Researcher: The target is an MBL fold metallo-hydrolase from Pseudonocardiaceae, possibly one domain of it. The site spans a largely hydrophobic strand surface, a neighbouring helix and the C-terminal stretch.

Target: HPNPPYDPAVRRLPVFAPENAPRRLAALYAPNEAELVRTDLSDVFEFIPISAEPMRIGAFEVRAVPVAHLCPAWGFRVAAGDKVLAYTGDTGCCPQLTELAADADVLLSEASWADFAGAPDGVHLSGRQAAEVAKTAGARRLLLTHIAPWSDRDAILAEAVAAFDGPTELVVPGSSYQVF

Starting minibinder: MTKRELRRAELAEVMSEGLENPDRTAAFLRFTDNGDNSVTLAVLMVELDEDGIDFRVRVYPFDFDLDF

Predicted complex (target, then binder):
């Protein structure tokens, strides 16, 4: 059934996304180019402007931490009570990652590839680099995502396990994970 | 229904699930342009349950050749 008409008193789903996300999402929903210009998702989604100031978003406190990438990029520290999920987003090695992941119950980190000679600086992490962030920051658990389709998943996991002693696994899309 | 249409329907369903409890749910989106005229969307959905934070990542590859 269709949802009821938009009511400004009803809270919309908060969405953190790149600046062009409303247009890109509209393109995914519209059945053709003519309908694209008529598709407006902001009546159900609240696209949150990203800033470094702590934000209360519904039940969560969210902090955006600037990280290293080819374009302005942010990691997110998401807290509810004393539970913390730290999510790197797309990033290369940078000192902000230790701040982002400090004492997090779960670090959800990109791990685009396994280590290789000449890997580009400032764009992505290897499984070892993600694990070193978890270790240095004191994260309790490491989950790896953003794995490039051509990358060796077994190698990524192996090098992460070698560098971090806590529980470590590759994220299975569609599975649920809890932050205890 | 094409693979793309099925994945669009899955995305719509996931985002609609977040709307059931928007005061305790947030979504984090990532778009990857693959360089072959295709786009991958990853959605991190985060929800507060009774004792903590629950999260799920879903990945939606889109092939623009079939969309437009």
């Amino acid at each position: 059934h269709p949802n009821p008409p938009y009511d400004p008193a009803v809270r919309r789903l908060p969405v953190f996304a790149p600046e062009n996300a409303p247009r890109r999402l509209a393109a995914l929903y519209a059945p053709n180019e003519a309908e694209l210009v008529r598709t407006d998702l902001s009546d159900v989604f609240e696209f949150i402007p990203i800033s470094a100031e702590p934000m209360r978003i519904g039940a969560f406190e969210v902090r955006a931490v600037p990280v290293a990438h080819l374009c302005p990029a942010w990691g997110f520290r998401v807290a509810a009570g004393d539970k913390v999920l730290a999510y790197t987003g797309d990033t290369g090695c940078c000192p902000q990652l230790t701040e982002l992941a400090a004492d997090a119950d779960v670090l959800l980190s990109e791990a685009s590839w396994a280590d290789f000679a000449g890997a580009p600086d400032g764009v992505h992490l290897s499984g070892r680099q993600a694990a070193e962030v978890a270790k240095t920051a004191g994260a309790r658990r490491l989950l790896l995502t953003h794995i490039a389709p051509w990358s060796d998943r077994d190698a990524i996991l192996a090098e992460a396990v070698a560098a971090f002693d806590g529980p470590t696994e590759l994220v299975v899309p569609g599975s649920s994970y809890q932050v205890f | 229904m094409t693979k793309r249409e099925l994945r669009r329907a899955e995305l719509a369903e996931v985002m609609s699930e977040g709307l059931e409890n928007p005061d305790r749910t947030a979504a984090f989106l990532r778009f990857t342009d693959n360089g072959d005229n295709s786009v991958t969307l990853a959605v991190l959905m985060v929800e507060l349950d009774e004792d903590g934070i629950d999260f799920r990542v879903r990945v939606y590859p889109f092939d623009f050749d079939l969309d437009f």

What are the comparisons based on?

Modeller: Structures and outcomes alike are computed, not measured, so every verdict on binding is a prediction. Each mutant is compared with the working design, the best so far.

Researcher: What about the binder replacements P22A and D67P? Both are in loops: P22 rests against target R11, while D67 has no steady partner.

Modeller: The modelled interface holds level. A22 touches target R11 and L13, and P67 stays unengaged. Neither is kept.

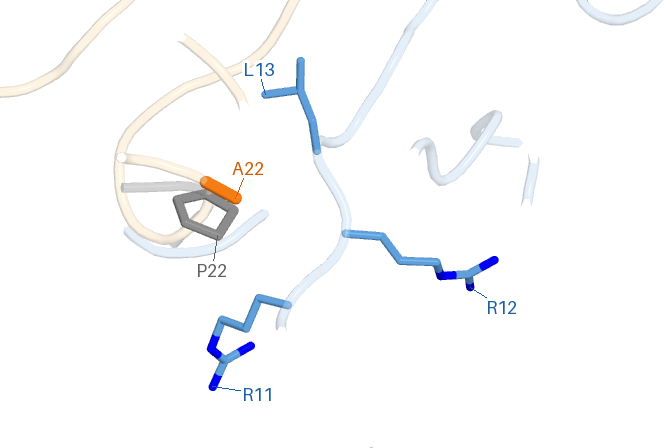
P22A near target R11, R12 and L13, with the old side chain gray, the new one orange and target residues blue. The close-ups each come from a single predicted structure, whose polar contacts are dashed; the text follows the consensus of the predictions, so the two can differ.

Researcher: And G18E with R56F? Helical G18 grazes target L13, and R56, in the third strand, hydrogen-bonds to target G174 and S176.

Modeller: These are expected to hurt. E18 finds no steady partner, and F56 only brushes target S175 and S176. Phenylalanine cannot replace those hydrogen bonds, though either replacement could be responsible.

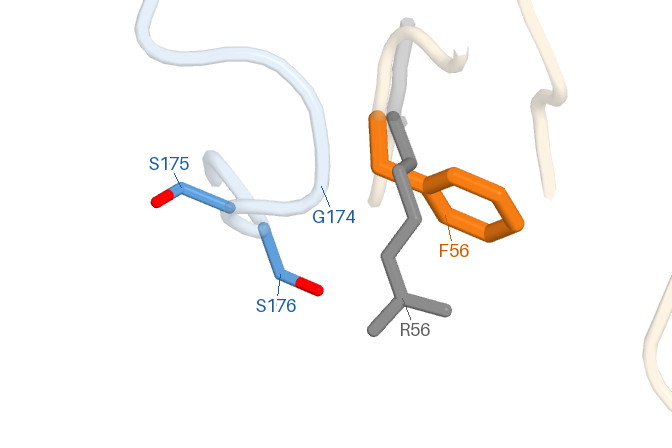
R56F beside target G174, S175 and S176.

Researcher: What about L19V with P22A? Helical L19 lies against target L13, V44 and F45, and P22 against target R11.

Modeller: The prediction hardly moves. V19 keeps all three partners, so a smaller hydrophobe seems sufficient, and A22 again adds target L13.

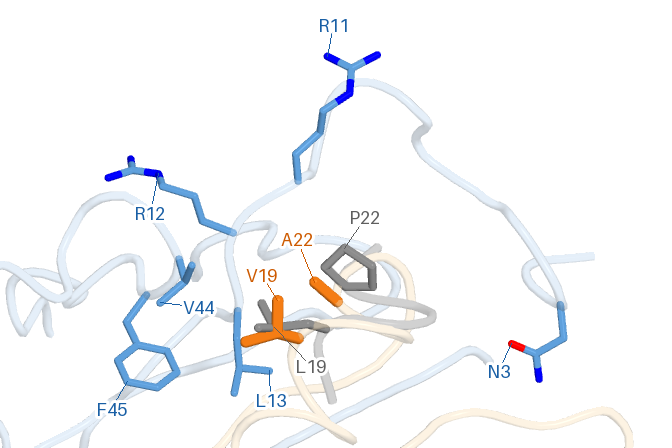
L19V and P22A with target R11, L13, V44 and F45.

Researcher: Suppose P22N and R56H alter those same contacts with target R11, G174 and S176?

Modeller: The modelled interface deteriorates. N22 hydrogen-bonds to the target's R11 backbone, but the shorter H56 loses arginine's bonds. Both mutants at binder position 56 share that loss, a plausible but unisolated cause.

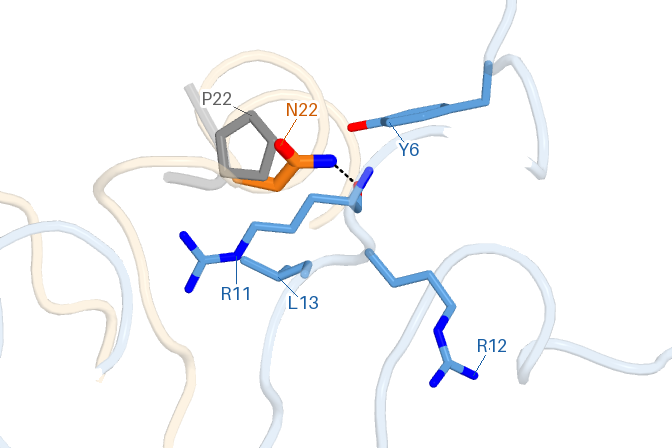
P22N near target R11, R12 and L13.

Researcher: And D23R with F31W? Loop residue D23 touches target R11 and pairs backbones with A59. First-strand F31 sits among target P18, A21, R24 and L25.

Modeller: No real change is predicted. R23 retains the backbone bond, and W31 trades target A21 and L25 for L28, so a larger ring apparently fits.

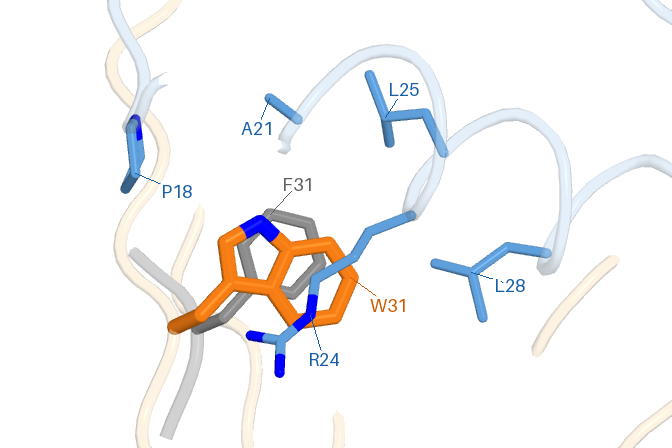
F31W among target P18, A21, R24, L25 and L28.

Researcher: What about P22A with F55M? P22 touches target R11. Third-strand F55 contacts target L85, V106, L108 and L143, and pairs backbones with Y177.

Modeller: The modelled interface improves, making this the working design. A22 adds target L13. M55 contacts target F60, K83, V84 and L85, and pairs with V179 instead. The strand has slid by two residues, putting binder V57 opposite target Y177 and binder V59 opposite target G174. Flexible methionine may favor this register, although F55M never appears alone.

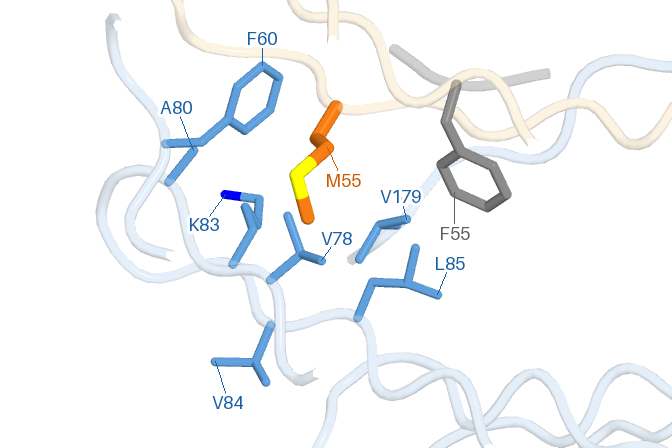
F55M near target F60, K83, L85 and V179, with the old binder laid onto the new pose.

Researcher: And D23Q with E47I? D23 now just rests on target R11, and second-strand E47 grazes target F60.

Modeller: They are expected neither to help nor to hurt. Q23 and I47 make only glancing contacts, suggesting peripheral positions.

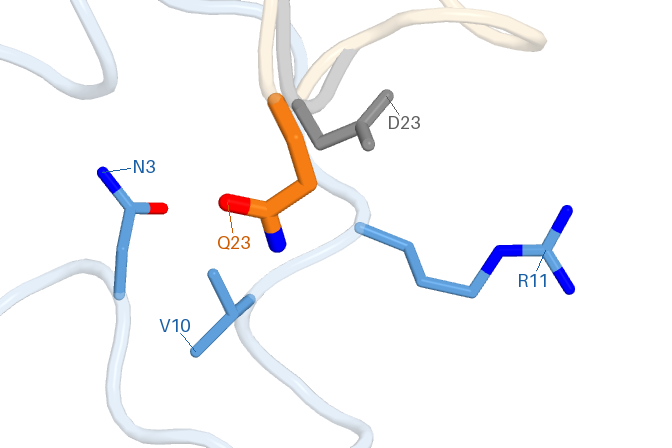
D23Q near target N3, V10 and R11.

Researcher: What of A12M with R30Y? Helical A12 touches target Y29, and first-strand R30 forms a salt bridge with target D90.

Modeller: The result is much the same. M12 stays on target Y29, while Y30 contacts target Y87 and hydrogen-bonds to D90's backbone. Binder T32 also bonds to D90, perhaps offsetting the lost salt bridge.

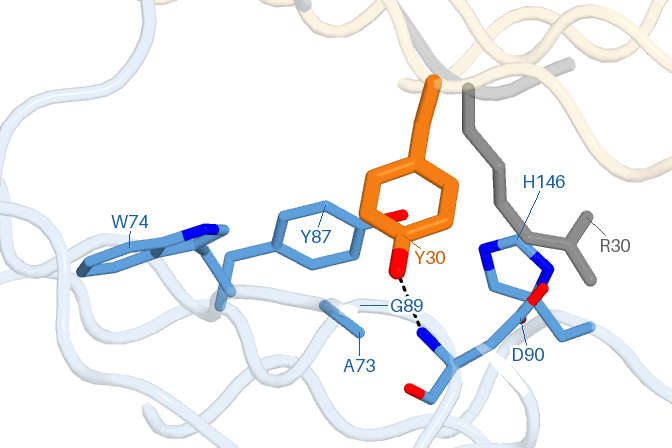
R30Y beside target Y87, G89 and D90.

Researcher: And R24K with R56Q? The binder's loop R24 skims target F60. R56 now hydrogen-bonds to target S176 and lies along Y177 and Q178.

Modeller: The modelled interface is essentially unchanged. K24 remains marginal, and Q56 bonds to target S176 and Q178. In this register, a neutral polar side chain seems adequate.

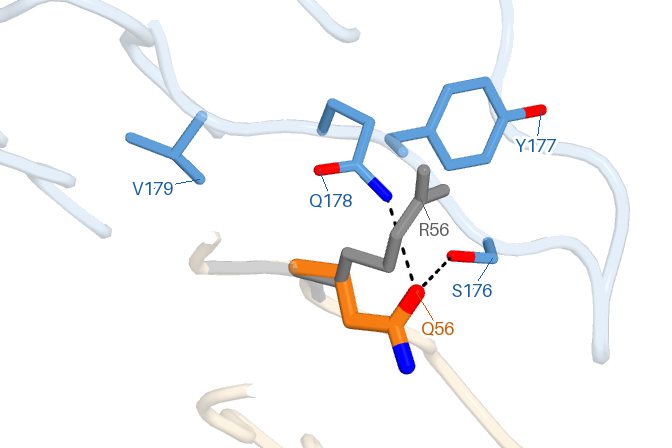
R56Q beside target S176, Y177 and Q178.

Researcher: How about L19F with A26V? L19 touches target L13 and V44, and first-strand A26 touches target F60.

Modeller: Neither gain nor loss is predicted. F19 keeps only target V44, whereas V26 extends to target P14, F16 and I57. The effects might cancel, or both be small.

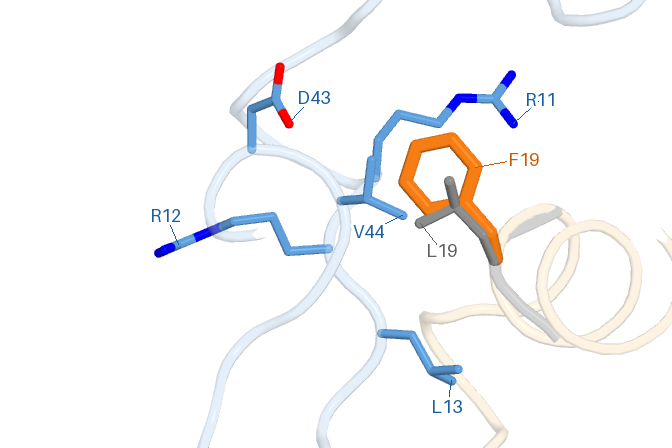
L19F near target R12, L13 and V44.

Researcher: And R8M with R30Q? Helical R8 hydrogen-bonds to the target's Y29 backbone, and R30 pairs with target D90.

Modeller: Things stay about even. M8 lies against target L28 and Y29, Q30 bonds to target Y87, and binder T32 again engages target D90. Neither arginine's charge appears essential.

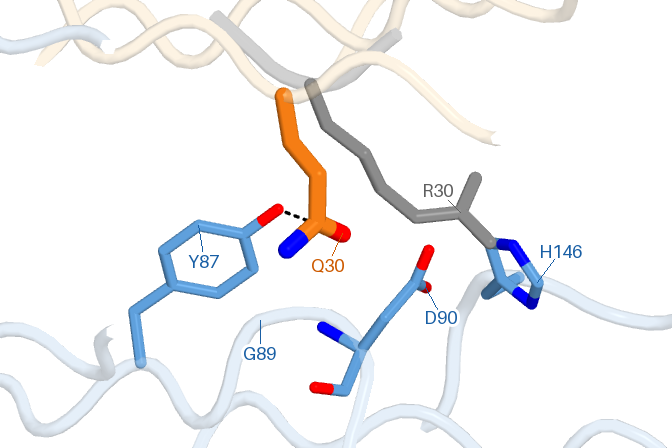
R30Q near target Y87, G89 and D90.

Researcher: What about L19I with F28Y? L19 meets target L13 and V44, while first-strand F28 nestles among target F16, V62, F76 and V78.

Modeller: The modelled interface is comparable. I19 adds target F45, and Y28 exchanges target V62 and V78 for A17 and Y87. The ring seems to accommodate its hydroxyl by shifting.

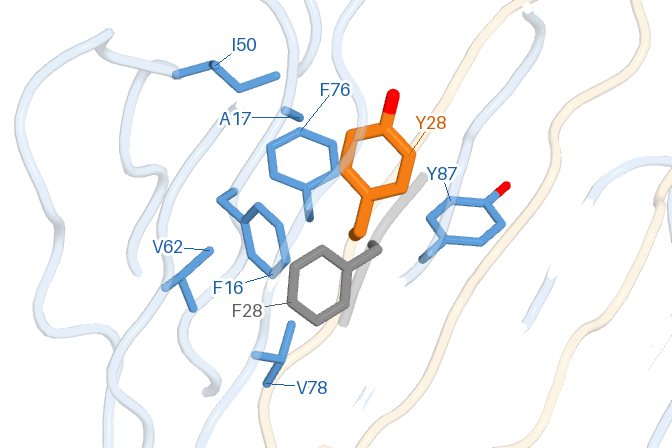
F28Y among target F16, A17, V62, F76, V78 and Y87.

Researcher: And the third-strand replacements V59M and P61I? V59 touches target L108 and V171 and pairs with G174. P61 rests on target P173.

Modeller: The prediction stays level. M59 turns to target Y87, and I61 merely grazes target H146. The backbone bond to target G174 survives, which may matter more than either side chain.

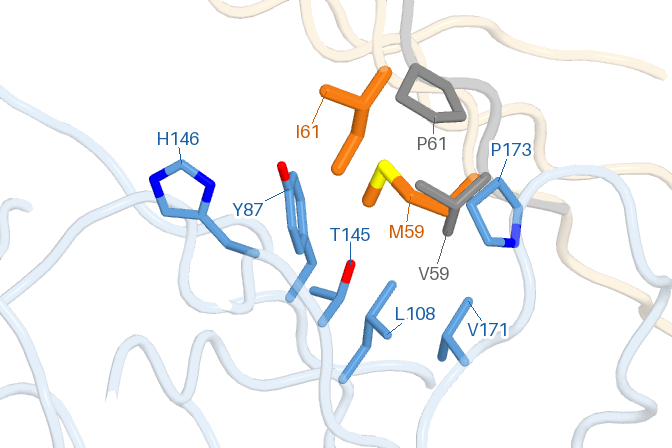
V59M and P61I near target Y87, L108, H146, V171 and P173.

Researcher: What about A26I with L44I? A26 touches target F60, and second-strand L44 touches target Y87 and L108.

Modeller: This pair is expected to help, and becomes the working design. I26 reaches target P14, I57, F60 and V78, while I44 keeps only target Y87. Isoleucine suits strands and may fill the hydrophobic space beside binder position 26 more fully than alanine or valine. Still, the two contributions cannot be separated.

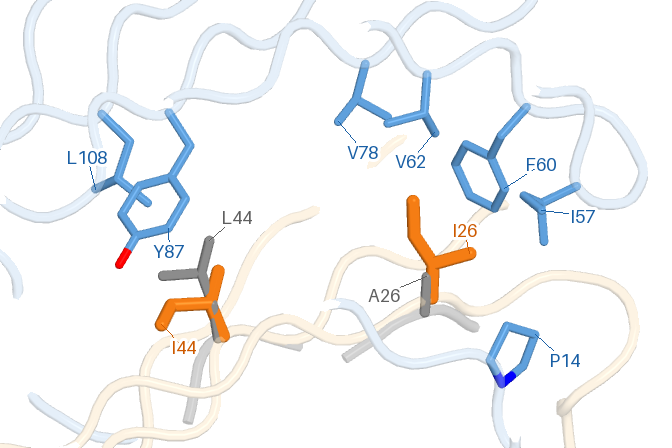
A26I and L44I among target P14, I57, F60, V78, Y87 and L108.

Researcher: And E47Y with V57H? E47 skims target F60, while V57 lies on target L85 and pairs with Y177.

Modeller: Here the modelled interface deteriorates. Y47 remains peripheral. H57 hydrogen-bonds to target T145, touches V171 and pairs with G174, as in the starting register. Polar histidine may suit target L85 poorly and displace the strand, though E47Y could contribute.

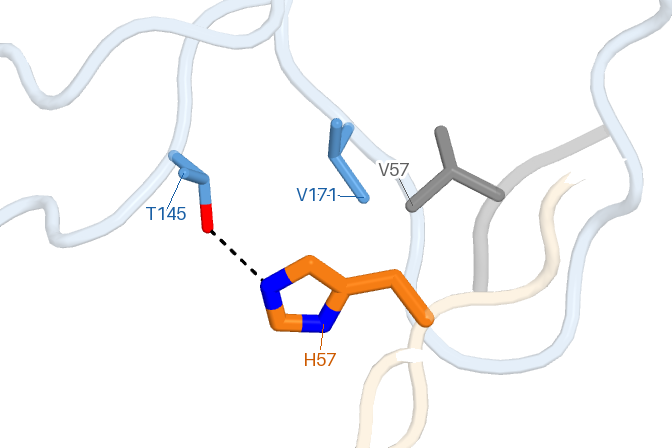
V57H near target T145 and V171, with the old binder laid onto the new pose.

Researcher: What about the loop replacements I53L and D54S? I53's backbone bonds to target K83, and D54 hydrogen-bonds to target Q178.

Modeller: Little difference is predicted. Both contacts become glancing, and binder R56 loses its bond to target S176, so these polar links seem dispensable here.

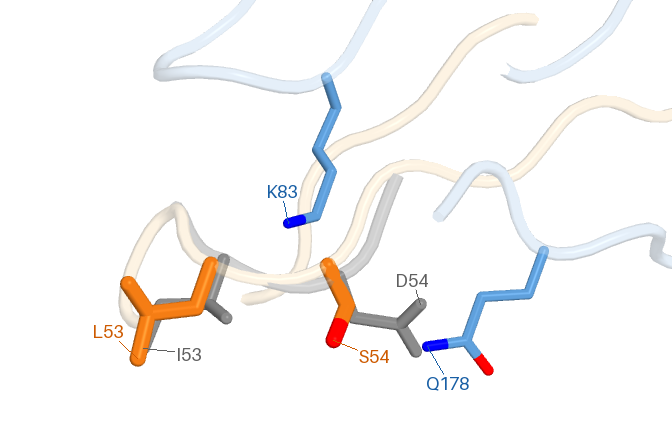
I53L and D54S beside target K83 and Q178.

Researcher: Which design comes out best?

Modeller: The one carrying P22A, A26I, L44I and F55M. Its interface is confidently predicted and improves on the start.

Final design: MTKRELRRAELAEVMSEGLENADRTIAFLRFTDNGDNSVTLAVIMVELDEDGIDMRVRVYPFDFDLDF

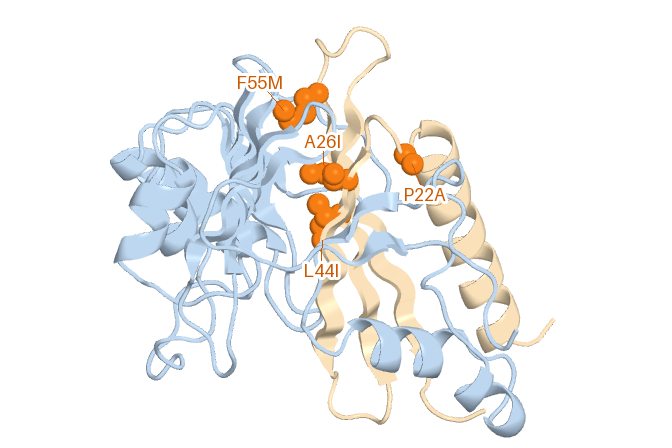
The final complex, target pale blue and binder pale orange, with side chains that differ from the start as orange spheres.

Researcher: So what does this target want?

Modeller: The predictions favor two strand pairings with hydrophobic packing around them. Binder A27 and L29 pair with target P14 and F16, while binder M55, V57 and V59 pair with target V179, Y177 and G174.

On the binder, they favor isoleucine at 26 together with 44, aromatics at 28 and 31, methionine at 55 and a small hydrophobe at 57. Position 19 accepts various hydrophobes, and 30 can hydrogen-bond without a charge. Arginine or glutamine suits 56.

The replacements to avoid are phenylalanine or histidine at 56, at least in the starting register, and histidine at 57, though each comes with a second replacement that may share the blame.